# Editing a nanobody against a plasmid stabilization protein

The target was a plasmid stabilization protein from Alphaproteobacteria.

Target sequence: MPDLVYRPAALADLDAIYDHIAADNPRRAFAYVQDIRERCRLLETHPRLGPAREDLGIGVRIYTTLQRVMVAYRISENSISIVRVFYGERDYAALMRAQDDAEPSDTA

Starting nanobody, numbered sequentially along the chain: EVQLVESGGGLVQAGGSLRLSCAASGFTFSDYTMGWYRQAPGKQRVVVASIGTDGKIYYPDSVKGRFTISRDNAKNTVYLQMNSLKPEDTAVYYCAKHRISNSGIDIHWGQGTQVTVSS

A model of the two together, with the target as the first chain:
Amino acid sequence: MPDLVYRPAALADLDAIYDHIAADNPRRAFAYVQDIRERCRLLETHPRLGPAREDLGIGVRIYTTLQRVMVAYRISENSISIVRVFYGERDYAALMRAQDDAEPSDTA
Amino acid sequence: EVQLVESGGGLVQAGGSLRLSCAASGFTFSDYTMGWYRQAPGKQRVVVASIGTDGKIYYPDSVKGRFTISRDNAKNTVYLQMNSLKPEDTAVYYCAKHRISNSGIDIHWGQGTQVTVSS
């Protein structure tokens, strides 16, 4: 099975989600971030769960989970790379296009 | 060993100001999001400020505009400037470090410092 790997921007997204919920309930914030991580583990066995979104970047797929979480990821030979994790009704398409221009060396 | 040591708490009248400091050791400070949490009697511990490794800052609405978090990576120290204090801000304030990594969620708390705001 390919390894599930969170890129630095995705880890920063999870930190922001944690902080947003932790303002009211840190125990729930911890549990919610763990839920996101568990849902992303499905990509290890079902990598095509998210439809392809080449308009957001080469090889990008979007997996929607927990109703309000959009996971942007790529499939490579040995890994599932989680590129971003968006929460709520953000314009994630615009954010993905800006980030893709800024990280051209993520092919390794 | 990880150590987070808070200081600067105390008793202050409503409308006053306090500055909290947290000296950190035992980990690579610049790799962690640093934050301040508070816990009022009978309530859950909740975040009131965080500052990420990239300098991104978060405040909940209850303190936005009154509280300012900053960090000094050269001194391994995080600060919380609290202005326009209200009795509702009375709580034990905790410094925290956290990092969400590929291996999981790493959260560590300090011992806390009491802030009491009188009317």
């Amino acid at each position: 099975m390919p390894d599930l790997v969170y890129r630095p921007a995705a880890l920063a997204d999870l930190d922001a989600i944690y902080d947003h919920i932790a303002a009211d309930n840190p125990r729930r914030a911890f549990a919610y971030v763990q839920d996101i991580r568990e849902r992303c583990r499905l990509l290890e066995t079902h990598p095509r769960l998210g439809p392809a979104r080449e308009d957001l970047g080469i090889g990008v797929r979007i997996y929607t989970t927990l109703q309000r979480v959009m996971v942007a990821y790529r499939i490579s030979e040995n890994s599932i790379s989680i590129v971003r994790v968006f929460y709520g009704e953000r314009d994630y398409a615009a954010l993905m296009r800006a980030q893709d221009d800024a990280e051209p060396s993520d092919t390794a | 060993e990880v150590q987070l040591v808070e200081s600067g708490g105390g008793l202050v009248q409503a409308g006053g100001s306090l500055r909290l400091s947290c000296a950190a050791s035992g980990f690579t400070f610049s790799d962690y999001t640093m934050g301040w949490y508070r816990q009022a009697p009978g309530k859950q511990r909740v975040v009131v400020a965080s500052i990420g490794t990239d300098g991104k800052i978060y405040y909940p609405d209850s303190v936005k505009g009154r509280f300012t978090i900053s960090r000094d990576n050269a001194k391994n120290t995080v600060y919380l400037q609290m202005n326009s204090l209200k009795p509702e801000d009375t709580a034990v304030y905790y410094c925290a470090k956290h990092r969400i990594s590929n291996s999981g969620i790493d959260i560590h708390w300090g011992q806390g410092t009491q802030v009491t705001v009188s009317s």

All structures and effects on binding described here were computed, and none was tested by experiment.

## 1. N102M/I105M

We began in the binder's CDR3 with N102M/I105M. N102 lay against target V5 and Y6 and hydrogen-bonded to the Y6 backbone, while its own backbone bonded to target R37. I105 rested on target F30, V33 and Q34.

The pair underperformed in silico, so the starting sequence remained the working design. No reliable binding pose emerged. Methionine lacks asparagine's hydrogen-bonding amide, which may have mattered, but either edit could have been responsible.

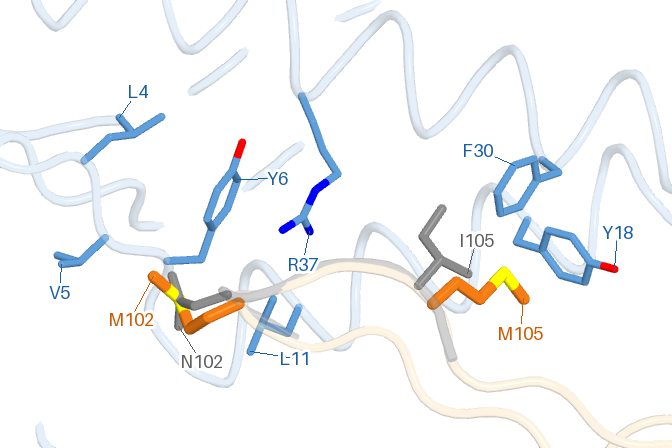
N102M/I105M near target Y6, F30 and R37, with old side chains in gray, new ones in orange and target residues in blue. Each close-up shows one of several predicted models, with close polar atoms joined by dashes; the text goes by what most predictions agree on, which may be fewer bonds.

## 2. S101Y

Next came S101Y, in the same loop. The serine hydrogen-bonded to target R37 through its backbone.

This variant ranked lower than the working design and could not be placed on the target with confidence. A backbone bond can in principle survive a side-chain swap, so perhaps the large ring crowded the interface or reshaped the loop.

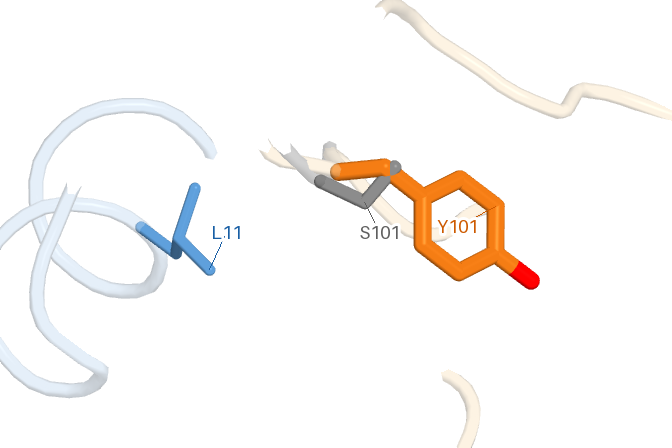
S101Y shown with target L11.

## 3. T33V/G104S

T33V/G104S involved two loops. T33 in CDR1 hydrogen-bonded to target D15, and G104 in CDR3 just grazed target R37.

The result scored below the working design, and its pose was uncertain. Valine keeps threonine's shape but has no hydroxyl to offer an aspartate, and replacing glycine restricts how a loop can bend. Either was a plausible cost.

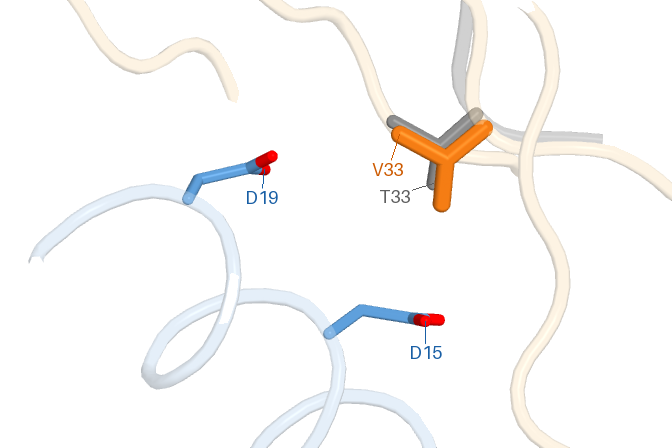
T33V shown with target D15 and D19.

## 4. T33S/N102S

T33S/N102S put serine in place of the threonine that bonded to target D15 and the asparagine that met target V5, Y6 and R37.

By the score, it was inferior to the working design. There was no dependable pose to inspect. Serine might have been too short to do the asparagine's job at target Y6, though this trial did not separate the edits.

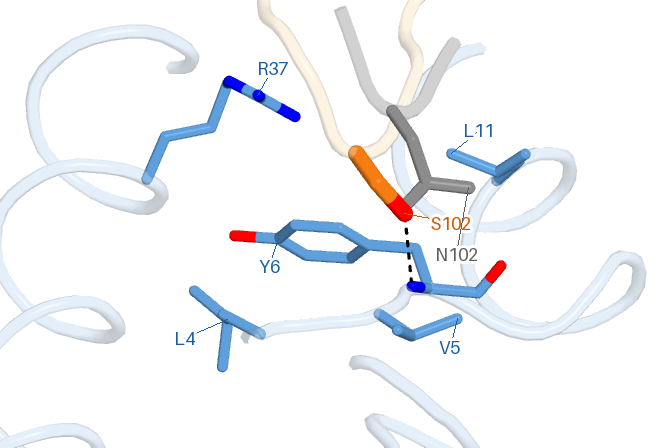
N102S shown with target V5, Y6 and R37.

## 5. T33S/T53P

T33S/T53P again trimmed the partner of target D15, this time alongside a CDR2 threonine that had no consistent contact with the target.

The combination outperformed the working design in silico, and both edits were carried forward. Yet S33 only brushed target D15, and P53 made no lasting contact. Binder H98 also lost its packing on target Y18, as did binder I100 on target V33. The contacts did not explain the gain.

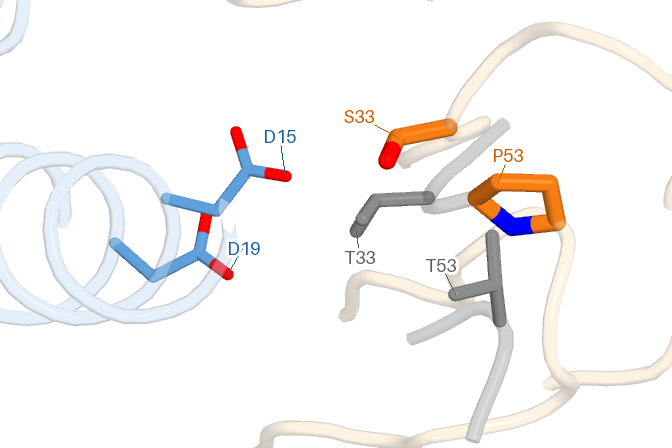
T33S/T53P shown with target D15 and D19.

## 6. Y58N/I100V

Then came Y58N/I100V. At this point Y58 in CDR2 leaned on target D19, and I100 in CDR3 sat against target L14 and D15.

The variant ranked lower than the working design, with no well-defined pose. Both edits shrank side chains that covered a target helix, so lost packing at one or both sites seemed a reasonable explanation.

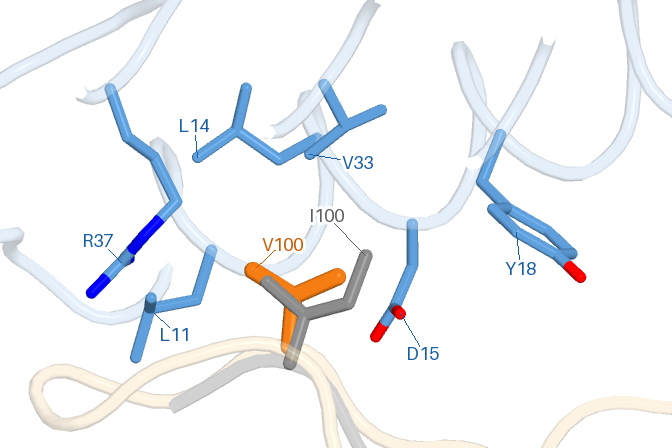
I100V shown with target L14, D15 and V33.

## 7. S33Q/I100P

S33Q/I100P replaced the serine at the edge of target D15 and the isoleucine lying on target L14 and D15.

It scored far below the working design and gave no trustworthy complex. Proline removes a backbone hydrogen-bond donor and could have distorted CDR3, while glutamine could have been too long for its space. We could not divide the blame.

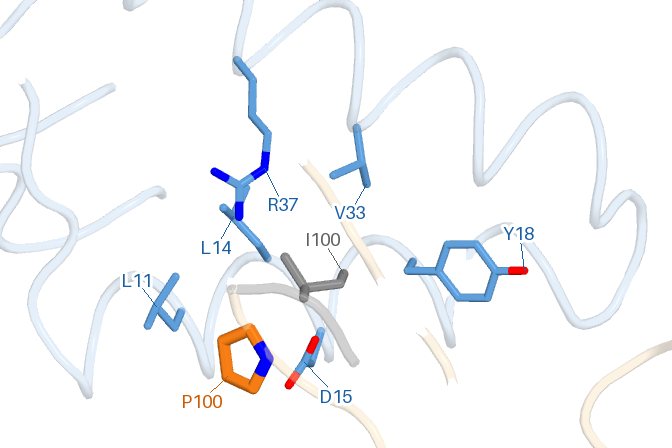
I100P shown with target L14, D15 and Y18.

## 8. I57P

I57P changed a CDR2 residue that had no regular contact with the target.

The edit underperformed the working design in silico, leaving the binding pose unresolved. Position 57 adjoined binder Y58, which did touch the target, so proline may have disturbed the backbone supporting that ring.

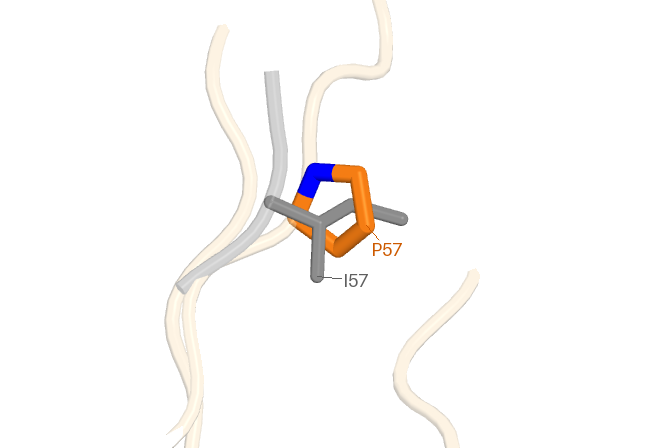
I57P, with the variant laid onto the earlier design's pose and no target residue near enough to draw.

## 9. Y58F

Y58F removed just the hydroxyl from the CDR2 ring resting on target D19.

This variant ranked higher and became the working design. F58 lay across target D19, H20 and A23. Elsewhere, binder framework residue Q44 met target N25, and binder H98 regained target Y18. The less polar ring may have settled more fully onto the helix in this version of the binder.

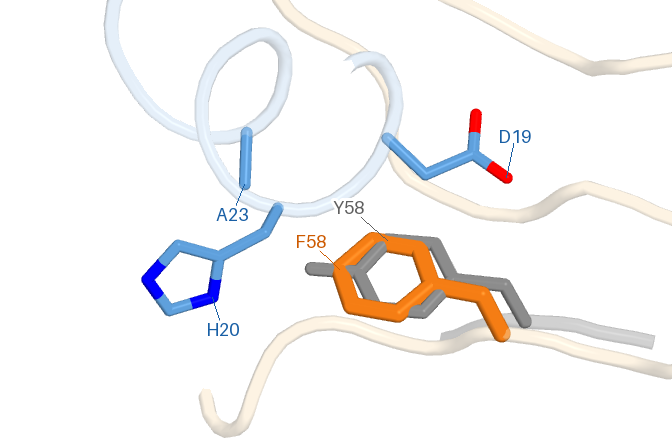
Y58F shown with target D19, H20 and A23.

## 10. F58H

F58H tried another ring where phenylalanine covered target D19, H20 and A23.

Histidine proved far inferior to the working design by the score. It scarcely reached target D19, and binder Q44 lost target N25. This stretch of helix apparently suited a broad, mostly nonpolar ring better than a smaller, polar one.

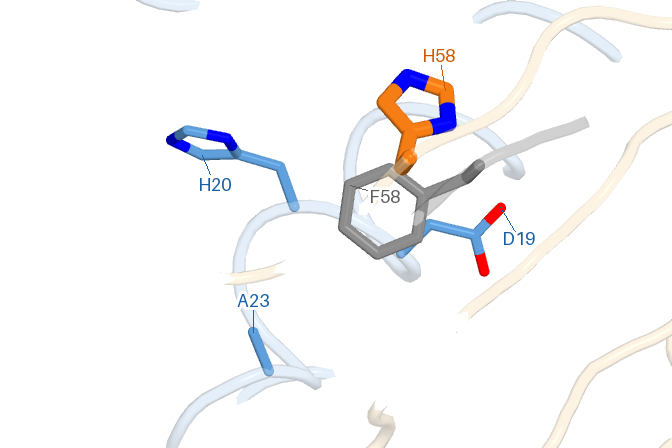
F58H shown with target D19, H20 and A23.

## 11. H98R

H98R took us back to CDR3, where the histidine hydrogen-bonded to target D15 and pressed against target Y18.

Arginine scored above the working design and was kept. It formed salt bridges with target D15 and D19 while staying against Y18, although binder Y37 lost its hydrogen bond to that tyrosine. The two aspartates sat about one helical turn apart, and a long, positive side chain spanning them probably accounted for the gain.

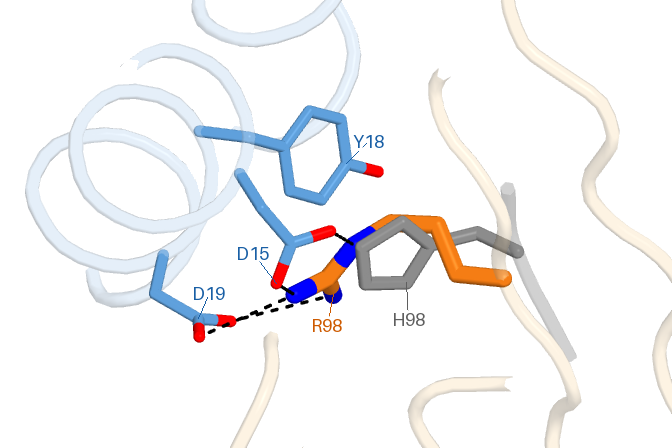
H98R shown with target D15, Y18 and D19.

## 12. R98Q/I100L

R98Q/I100L exchanged the arginine that engaged target D15, Y18 and D19, together with the isoleucine on target L14 and D15.

The pair ranked far lower than the working design, and no convincing pose was found. Neutral glutamine cannot form salt bridges, making it a natural suspect, but leucine's different branching could also have contributed.

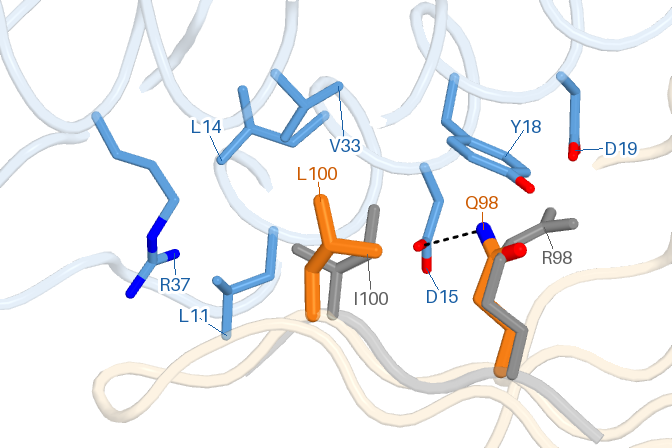
R98Q/I100L shown with target L14, D15, Y18 and D19.

## 13. S50R

S50R placed an arginine in CDR2, where serine hydrogen-bonded to target D19.

It scored about level with the working design, so S50 stayed. R50 lay against target D19 and formed a salt bridge with it, and binder R98 added a hydrogen bond to the backbone of target D15. With R98 already serving these aspartates, a further charge perhaps only repaid the cost of ordering it and stripping away its water.

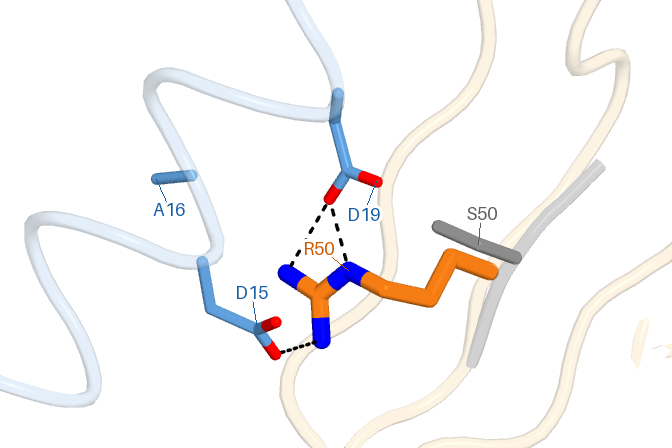
S50R shown with target D15, A16 and D19.

## 14. S101T/I105L

S101T/I105L made two conservative changes in CDR3. The S101 backbone bonded to target R37, and I105 covered target F30, V33 and Q34.

In silico, the variant underperformed the working design. T101 kept the backbone bond, while L105 shifted onto target Y18 and F30, away from V33 and Q34. The cost could have come from that shift, from the added branch at position 101, or from both.

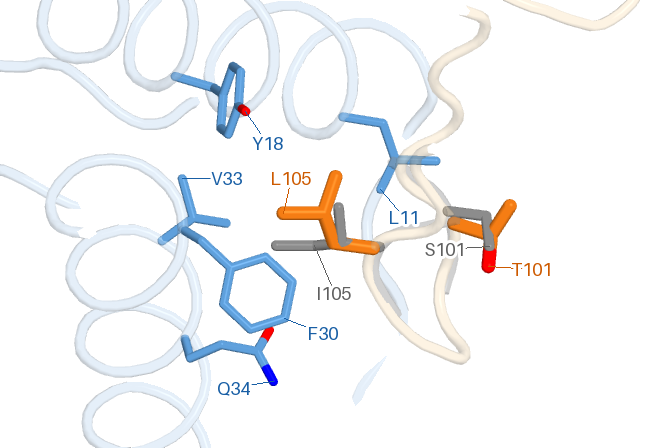
S101T/I105L shown with target L11, Y18, F30, V33 and Q34.

## 15. S33T

S33T restored the original CDR1 residue. By now the serine was making a hydrogen bond to target D15.

Threonine was superior by the score and entered the working design. It kept that bond, while binder Y37 recovered its hydrogen bond to target Y18 and binder I107 reached target F30. The extra methyl group may have steadied the surrounding packing.

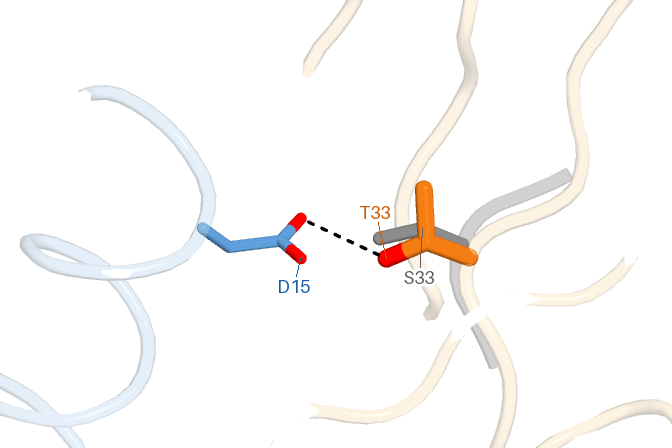
S33T shown with target D15.

## 16. S101I

S101I put a branched, nonpolar side chain on the CDR3 residue whose backbone bonded to target R37.

The edit ranked far lower than the working design. The backbone bond survived, but binder Y37 lost target Y18 and P26, and binder I107 lost target F30. Together with the tyrosine and threonine variants, this suggested that bulk at position 101 disturbed how the binder sat.

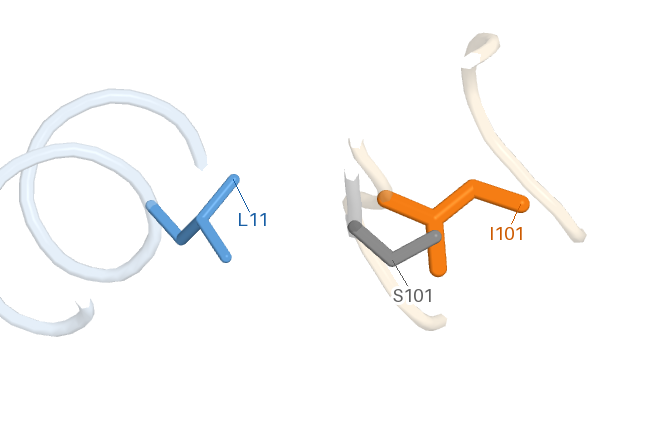
S101I shown with target L11.

## 17. F58Y

F58Y returned the hydroxyl to the CDR2 ring spanning target D19, H20 and A23.

The two designs ranked about equally, and the working design kept F58. Tyrosine touched only target D19, so the wider contact was not decisive here. Phenylalanine's earlier advantage may have depended on its surroundings, which now included binder R98 and T33.

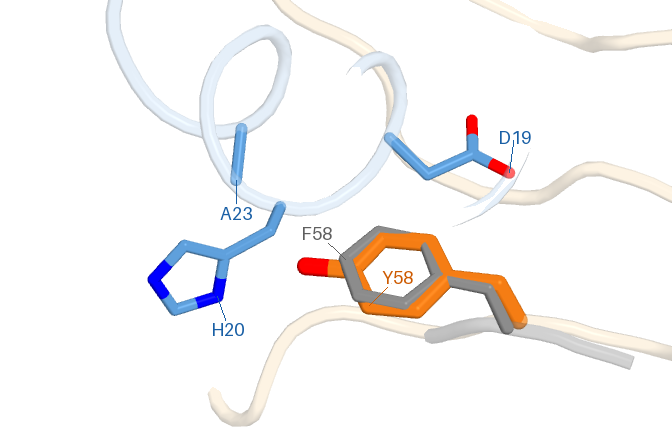
F58Y shown with target D19, H20 and A23.

## 18. I105T

I105T introduced a smaller, polar residue where the CDR3 isoleucine met target F30, V33 and Q34.

It scored on a par with the working design and was not adopted. T105 retained only target F30. A backbone hydrogen bond to target R37 passed from binder N102 to G104, so a loop adjustment may have offset the lost packing.

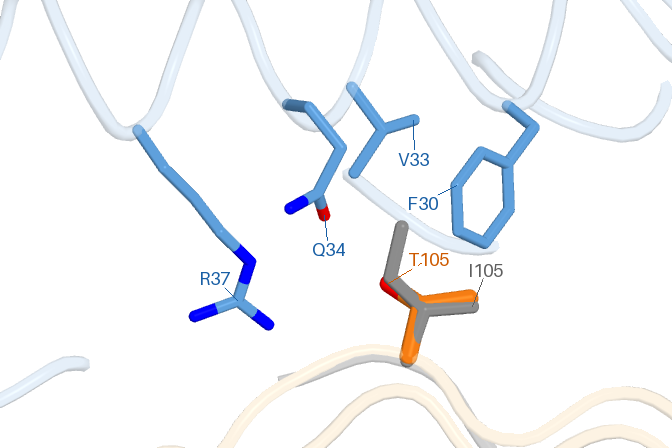
I105T shown with target F30, V33, Q34 and R37.

## The final design and what the target wanted

The best design came from trial 15 and differed from the start by T53P/Y58F/H98R. It ranked far higher than the starting nanobody, and its interface was predicted with confidence.

Final sequence: EVQLVESGGGLVQAGGSLRLSCAASGFTFSDYTMGWYRQAPGKQRVVVASIGPDGKIFYPDSVKGRFTISRDNAKNTVYLQMNSLKPEDTAVYYCAKRRISNSGIDIHWGQGTQVTVSS

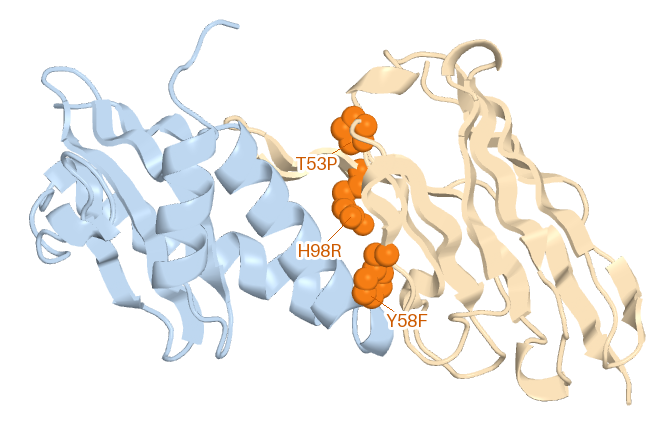
The whole final complex, with the target in pale blue, the binder in pale orange and the side chains of T53P/Y58F/H98R as orange spheres.

So what did the predictions favor? At target D15 and D19, they favored an arginine at binder position 98 bridging both acids, flanked by the small hydroxyl side chains of T33 and S50. A second arginine at position 50 brought no clear benefit. Over target D19, H20 and A23, they favored a six-membered aromatic ring at position 58, with phenylalanine matching or exceeding tyrosine. Binder P53 was retained, but never tested alone.

In CDR3, the favored design kept a small serine at 101, I100 against target L14 and D15, and N102 bonded to the target strand at Y6, although positions 100 and 102 were only varied alongside other edits. Binder I105 and I107 covered the region around target F30, with threonine tolerated at 105. The unedited framework residues Y37, V46 and V47 completed the interface along target Y18, A22, A23, D24 and P26.

The predictions argued against larger side chains at binder position 101, histidine at 58 and proline at 57. Less directly, since the evidence came from paired edits, they also argued against giving up the packing of I100, the amide of N102 or the positive charge of R98.